# Designing a minibinder against an HTH hxlR-type domain-containing protein

Target, an HTH hxlR-type domain-containing protein: MDQHRSGCPINLTLEVLGDRWSLIVIRDVMFGNRRHFRELLGQSEEGIASNILSTRLKRLVAEGLLFKSPDPSHAQKSIYSLSEPAIELVPLLVQMGAWGRRHTPVSKELSIRAQLLEEGGPIMWQCFMDELRHIHLGAPKPAKSVLEELQDAYLRVVAEEAASS

Starting minibinder: SPEEAETDALLARMEGFTVEEMHREILRQLADSPDAQRMIERAMVVMEGLSDKQKRKTLRIFFRRARKRIAAERRQ

The two are predicted to dock like this:
Amino acid sequence: MDQHRSGCPINLTLEVLGDRWSLIVIRDVMFGNRRHFRELLGQSEEGIASNILSTRLKRLVAEGLLFKSPDPSHAQKSIYSLSEPAIELVPLLVQMGAWGRRHTPVSKELSIRAQLLEEGGPIMWQCFMDELRHIHLGAPKPAKSVLEELQDAYLRVVAEEAASS
Amino acid sequence: SPEEAETDALLARMEGFTVEEMHREILRQLADSPDAQRMIERAMVVMEGLSDKQKRKTLRIFFRRARKRIAAERRQ
């Protein structure tokens, strides 16, 4: 047992999530529906290296934040799914995005979804978590899709910027 | 890049298309990617209030992004 490990919940959370990439990978599975290694690697906005992605996926599985299973549609591919503890990170990721929007030079295109989630508040976050439980854990499908609402906002920003350029 | 050049050539062939013709042709070119097709369908909904000129310009951007994403995924 580490001599300097504290039982502080923030410290213990950072021991799981506190590296550069773990929350980015979770974000990409959660918001981007990137469920395969090649999608996570090829569509990375931050340019994650293959060896780092491999190590982080193994760690997230070992920590119980992701499930890795064979993809029934692709015999040679694994599919990654969020666990319930990972889905419960939605409020944390929303507040991280909110802090980033206020204190860092964010892009409009990549921050609009964070803005909507901050404005939507706990009711929207609960709906989003229910949608993720459907997608990843087989819960009943909710009546409305938060992911679709977030994607529509993203596409609208892209369209508006294209129209003004 | 070769993917960008091919995408440019495909878009050049759509010069003068109506929005409806562009929409149909883009879906045909993305037949291998249901995710990209779904994104295009959502884009059509989002663009409903734009002029035809703006819609064509925006469709070019979405097609280019979809092609780039698919190429990057397959190259990995």

All structures and binding effects here are a model's predictions, plausible estimates rather than measurements.

## 1. F62L

Swapping F62 for leucine in the binder's helix 4 was predicted to stabilize the complex greatly. The starting design could not be docked with confidence, whereas this variant settled with L62 against target L155 and V158. A smaller, flexible aliphatic side chain probably fitted that hydrophobic patch more easily than a rigid ring. The variant became the incumbent, the design to beat.

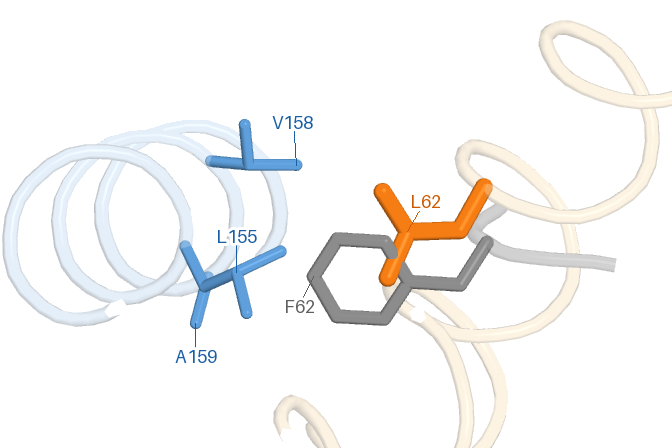
F62L near target L155, V158 and A159, with the old side chain in gray, the new one in orange and target residues in blue. Here and below, any dashes link polar atoms that lie close in one sampled model; the text goes by what most predictions agree on, which may be fewer bonds.

## 2. R42E

R42E, in helix 3, was predicted to destabilize the complex severely. The arginine had rested against target E148 and formed salt bridges with both E148 and D152. Glutamate lost both bridges and only grazed target Q151 and L155. A negative charge was presumably a poor match for this acidic patch.

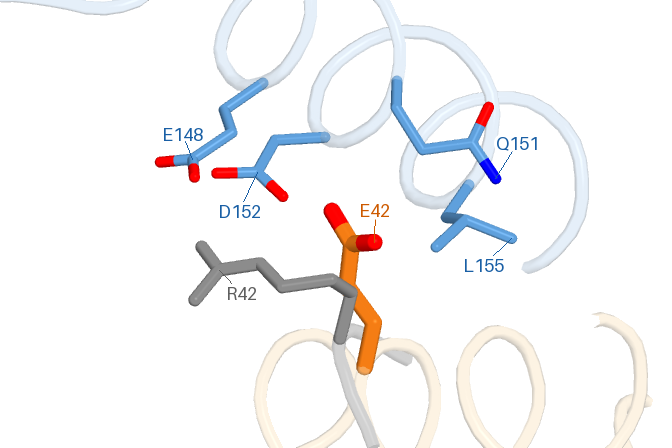
R42E with target E148, Q151, D152 and L155.

## 3. T58I

A large destabilization was predicted for T58I, in helix 4. The threonine had sat against target A159, and with isoleucine the model found no reliable binding arrangement. An opposing alanine lets a helix approach closely, so the larger side chain may have lacked room. The lost hydroxyl could also have mattered.

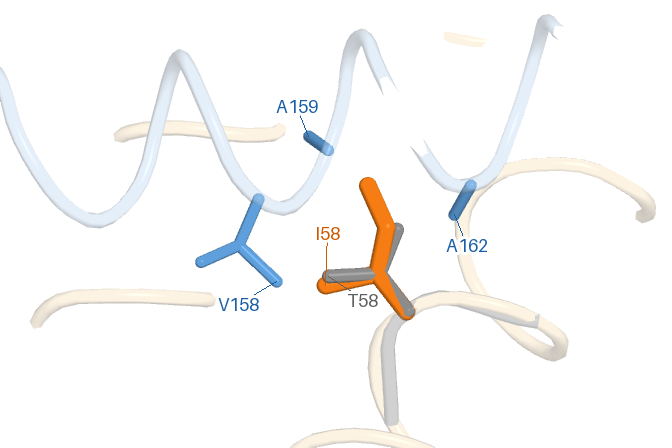
T58I laid onto the incumbent's pose, beside target V158, A159 and A162.

## 4. E73Q

E73Q, late in helix 4, left the predicted stability essentially unchanged. The glutamate had been close to the like charge of target E39. Glutamine removed that pairing and leaned on target Q43, while binder I61 picked up a contact with target V158. Relieving the repulsion was apparently not enough by itself, and the incumbent kept E73.

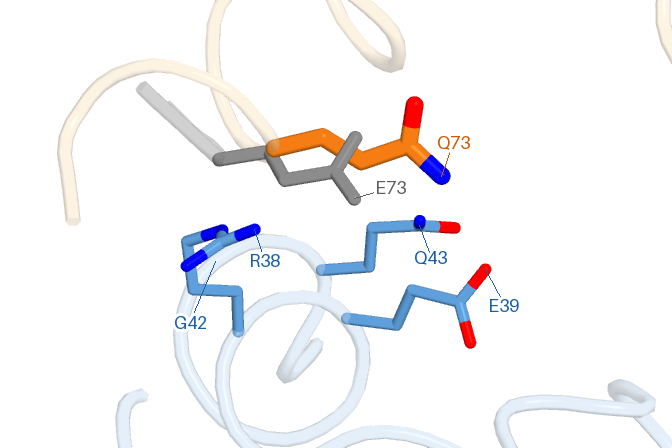
E73Q among target R38, E39, G42 and Q43.

## 5. A43D

Aspartate in place of A43, in helix 3, was predicted to destabilize the complex sharply. The alanine's methyl group had touched target L155, and the variant could not be placed with confidence. Pressing a carboxylate against leucine would strip away its water without supplying a polar partner, a likely reason for the loss.

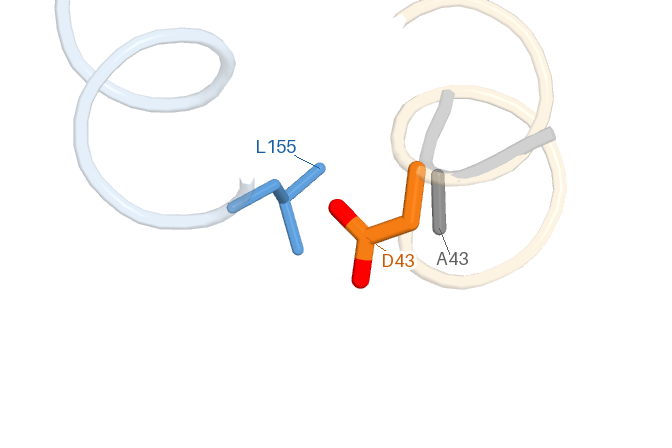
A43D overlaid on the incumbent's pose, next to target L155.

## 6. R42K

The conservative swap R42K was predicted to destabilize the complex. Lysine kept the salt bridge to target D152 and lay against Q151, but gave up both the packing and the bridge with E148. Positive charge alone seemed insufficient: arginine's longer reach and broad guanidinium group probably let it engage two acids at once.

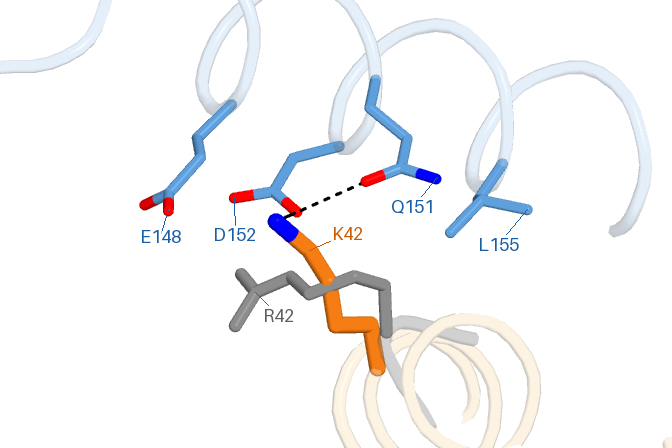
R42K with target E148, Q151, D152 and L155.

## 7. M39Y

With M39Y, in helix 3, the complex was predicted to be less stable. Methionine had packed against target L155, and tyrosine touched both L155 and Q151. Elsewhere, however, binder R42 traded its packing on target E148 for L155, and binder L62 lost target V158. The ring appeared to gain its contact by disturbing its neighbors.

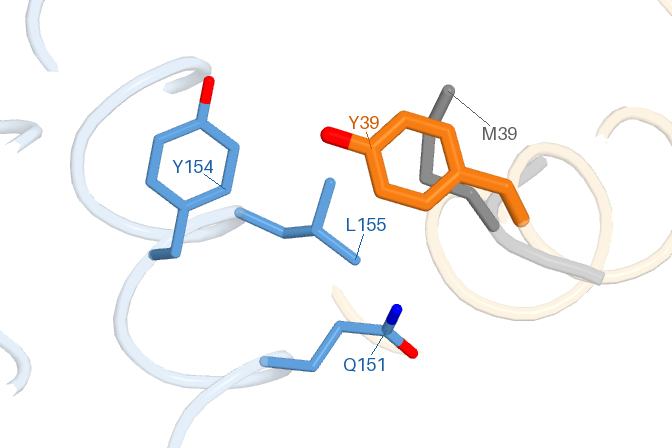
M39Y facing target Q151, Y154 and L155.

## 8. M39R

M39R was predicted to destabilize the complex heavily. Methionine's contact with target L155 gave way to a model with no dependable docking. Arginine is also long and flexible, but its charged tip likely suited the leucine surface poorly. Together with the tyrosine result, this suggested a preference for a slim, nonpolar side chain.

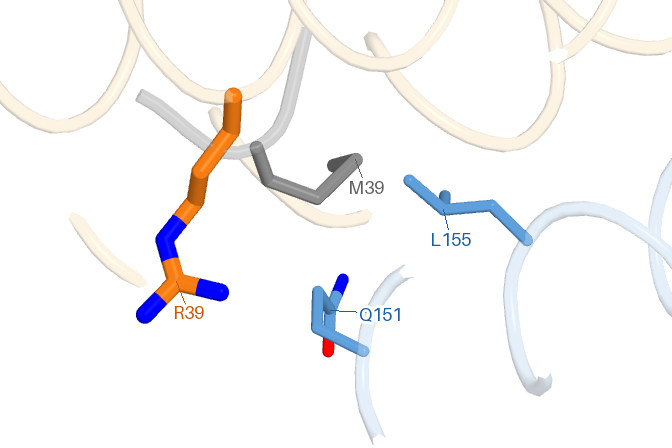
M39R near target Q151 and L155.

## 9. E73V

Valine at position 73 was predicted to stabilize the complex. Where glutamate had sat near the negative charge of target E39, V73 packed against target R38, E39 and Q43, and the binder's terminal Q76 gained a contact with target G42. Since glutamine had also removed the charge without benefit, the gain probably came from valine nestling against the carbon portions of these polar side chains. The incumbent now carried F62L+E73V.

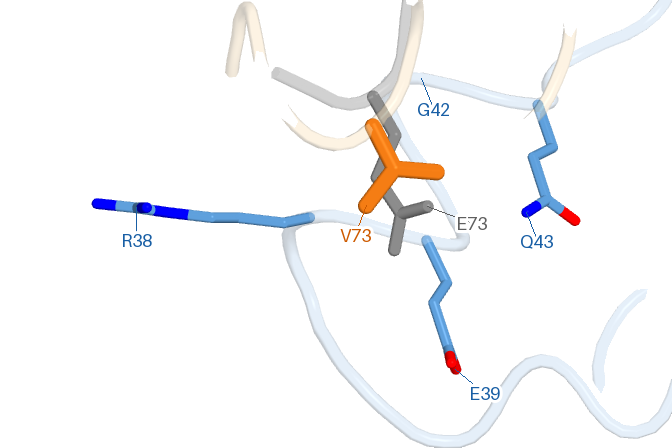
E73V among target R38, E39, G42 and Q43.

## 10. V46K

For V46K, in helix 3, the prediction was a severe destabilization. Valine had been tucked against target D152, L155 and R156, and the lysine variant had no convincing bound position. Although D152 offered an opposite charge, a long cationic side chain may have crowded this snug site and been repelled by R156.

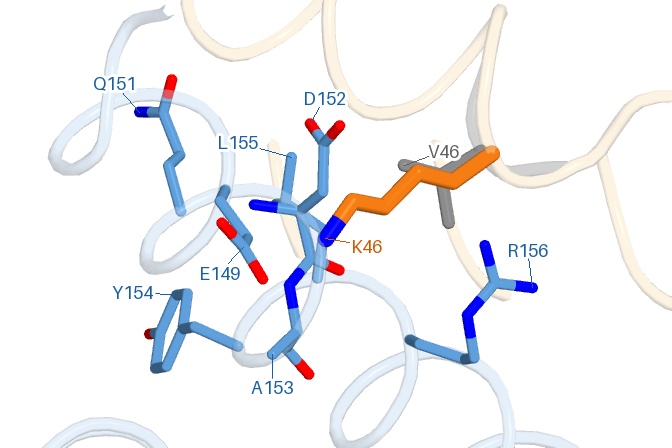
V46K laid onto the incumbent's pose, with target residues including D152, L155 and R156.

## 11. K57I

Replacing K57 in helix 4 with isoleucine was predicted to destabilize the complex greatly. Lysine had lain against target A162 and hydrogen-bonded to the backbone of A162 and S165, at the end of the target chain. With isoleucine, the docking became uncertain. A purely hydrocarbon side chain cannot donate those bonds, which plausibly explained the loss.

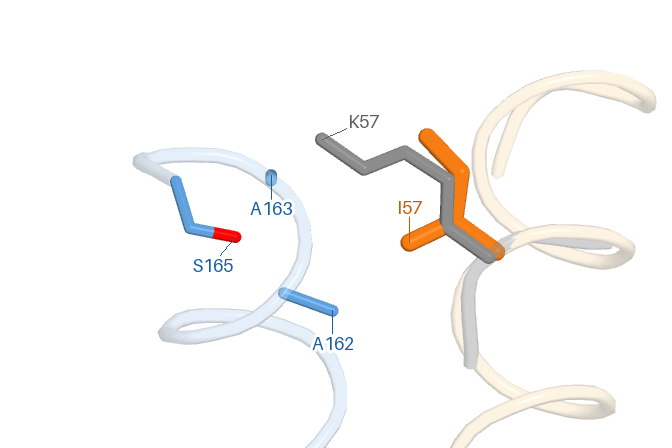
K57I superimposed on the incumbent's pose, near target A162, A163 and S165.

## 12. L62I

L62I was predicted to neither stabilize nor destabilize the complex appreciably. Leucine had touched target L155 and V158. Isoleucine kept only L155, while binder M39 gained a contact with target Q151. The site seemed to accept either medium-sized aliphatic shape, and L62 stayed in the incumbent.

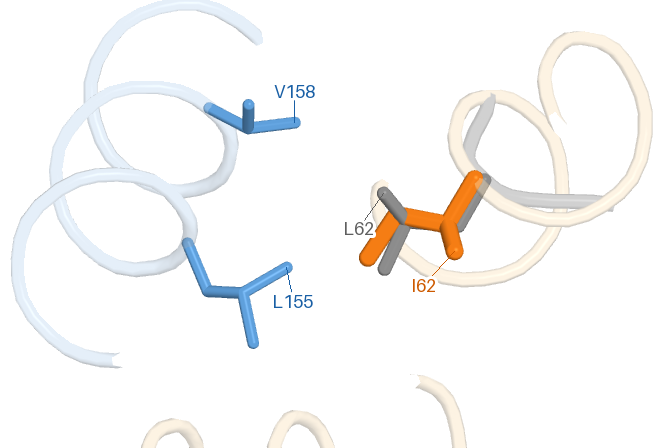
L62I beside target L155 and V158.

## 13. I61V

Trimming I61 in helix 4 to valine made little difference to predicted stability. Isoleucine had packed against target A162, whereas valine only brushed V158 and A162. Binder K57 also lost its hydrogen bond to the backbone of target A162, and binder V73 its contact with target E39. The contacts did not explain why these losses cost so little. The incumbent retained I61.

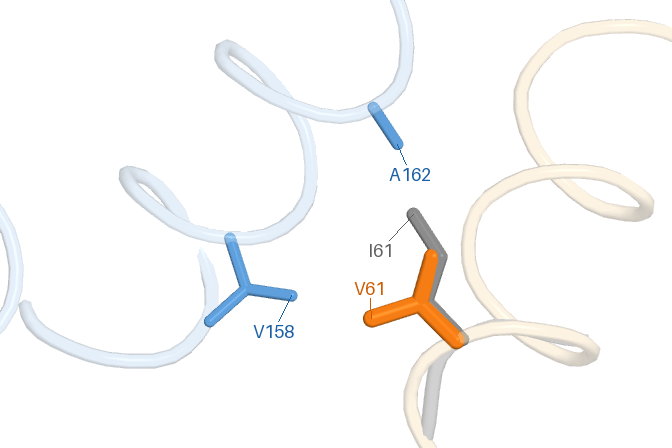
I61V beside target V158 and A162.

## 14. Q54N

Shortening Q54 in helix 4 to asparagine was predicted to destabilize the complex drastically. Glutamine had hydrogen-bonded to the backbone of target A159 and rested on A163, but the variant could not be docked reliably. With one methylene fewer, the amide may have been left in the interface, poorly placed for either bonding or packing.

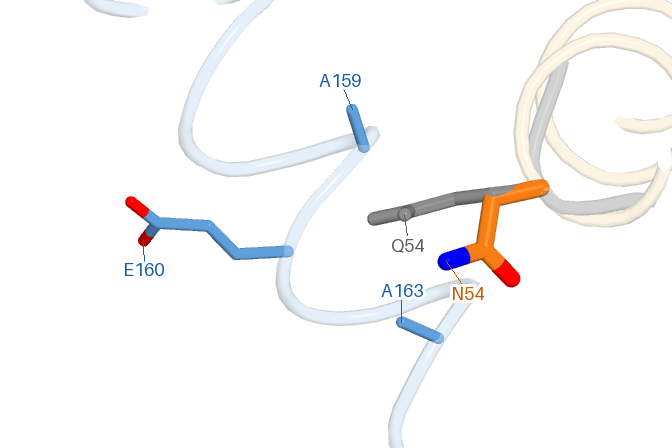
Q54N overlaid on the incumbent's pose, near target A159, E160 and A163.

## 15. Q54T

Threonine at position 54 was predicted to stabilize the complex. It kept the packing against target A163 and dropped glutamine's hydrogen bond to the A159 backbone, so that bond was dispensable and its loss alone could not account for the asparagine result. Threonine's compact, methyl-bearing shape may have suited the alanine surface better than either amide, though the contacts did not settle this. The incumbent became F62L+E73V+Q54T.

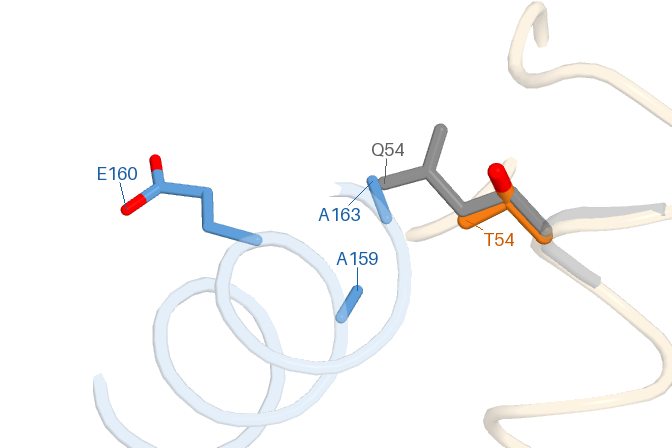
Q54T near target A159, E160 and A163.

## 16. K57E

A steep loss of stability was predicted for the charge reversal K57E. In this incumbent, lysine packed on target A162, bonded to the backbone of A162 and S165, and made a further hydrogen bond to S165. The glutamate variant had no trustworthy placement. Like isoleucine, glutamate lacks a side-chain donor, and it would probably be repelled by the carbonyl oxygens exposed at a helix end.

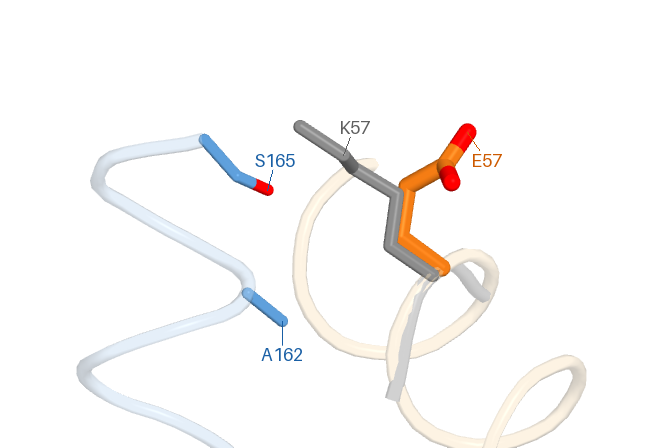
K57E laid onto the incumbent's pose, beside target A162 and S165.

## 17. V46T

V46T was predicted to destabilize the complex strongly, despite barely changing the side chain's size. Of valine's contacts with target D152, L155 and R156, threonine kept only D152, and binder K57 lost a hydrogen bond to target S165. Exchanging one methyl for a hydroxyl suggested, as lysine had, that this site needed a nonpolar surface.

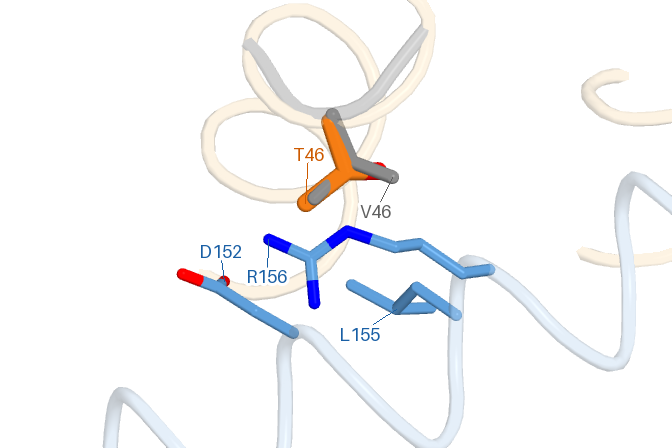
V46T with target D152, L155 and R156.

## 18. R42E

Tried on the updated incumbent, R42E was again predicted to destabilize the complex severely. Arginine's packing on target E148 and its salt bridges to E148 and D152 disappeared, leaving glutamate close to the like charge of D152. The gains at binder positions 54 and 73 evidently could not offset this mismatch.

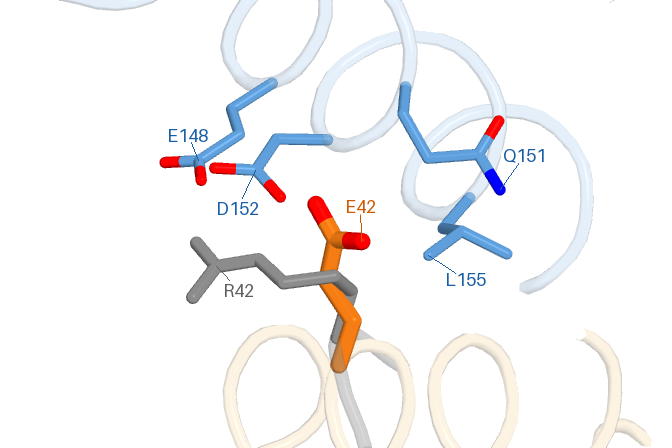
R42E in the updated design, with target E148, Q151, D152 and L155.

## What the predictions favor for this target

The best design overall, F62L+E73V+Q54T, had a confidently modelled interface and was predicted to form a far more stable complex than the starting design.

Final minibinder: SPEEAETDALLARMEGFTVEEMHREILRQLADSPDAQRMIERAMVVMEGLSDKTKRKTLRILFRRARKRIAAVRRQ

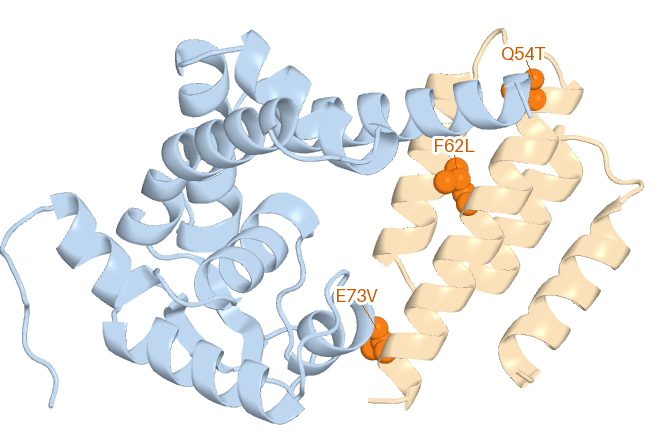
The whole final complex, with the target in pale blue, the binder in pale orange and the side chains that differ from the start as orange spheres.

The predictions favored a close, nonpolar fit around L155 on the target's C-terminal helix. Binder M39, A43, V46 and L62 all met this residue, calling for a flexible methionine at 39, small nonpolar side chains at 43 and 46, and leucine or isoleucine at 62. Farther along, compact threonines at binder 58 and 54 suited target A159 and A163, while position 61 accepted isoleucine or valine.

Two basic binder residues flanked this core: arginine at 42 to span target E148 and D152, and lysine at 57 to donate hydrogen bonds to target A162 and S165. At a second patch, valine at binder 73 was favored against target R38 and Q43, with binder R69, A72 and Q76 adding contacts nearby. Binder R65 paired with target E109 and Y154. These last four positions were never varied, so their importance remained untested.

The predictions argued against charged side chains at binder 39, 43 and 46, even a hydroxyl at 46, and the aromatic rings tried at 39 and 62. They also disfavored isoleucine at 58, asparagine at 54, glutamate or lysine at 42, and giving up the donor at 57.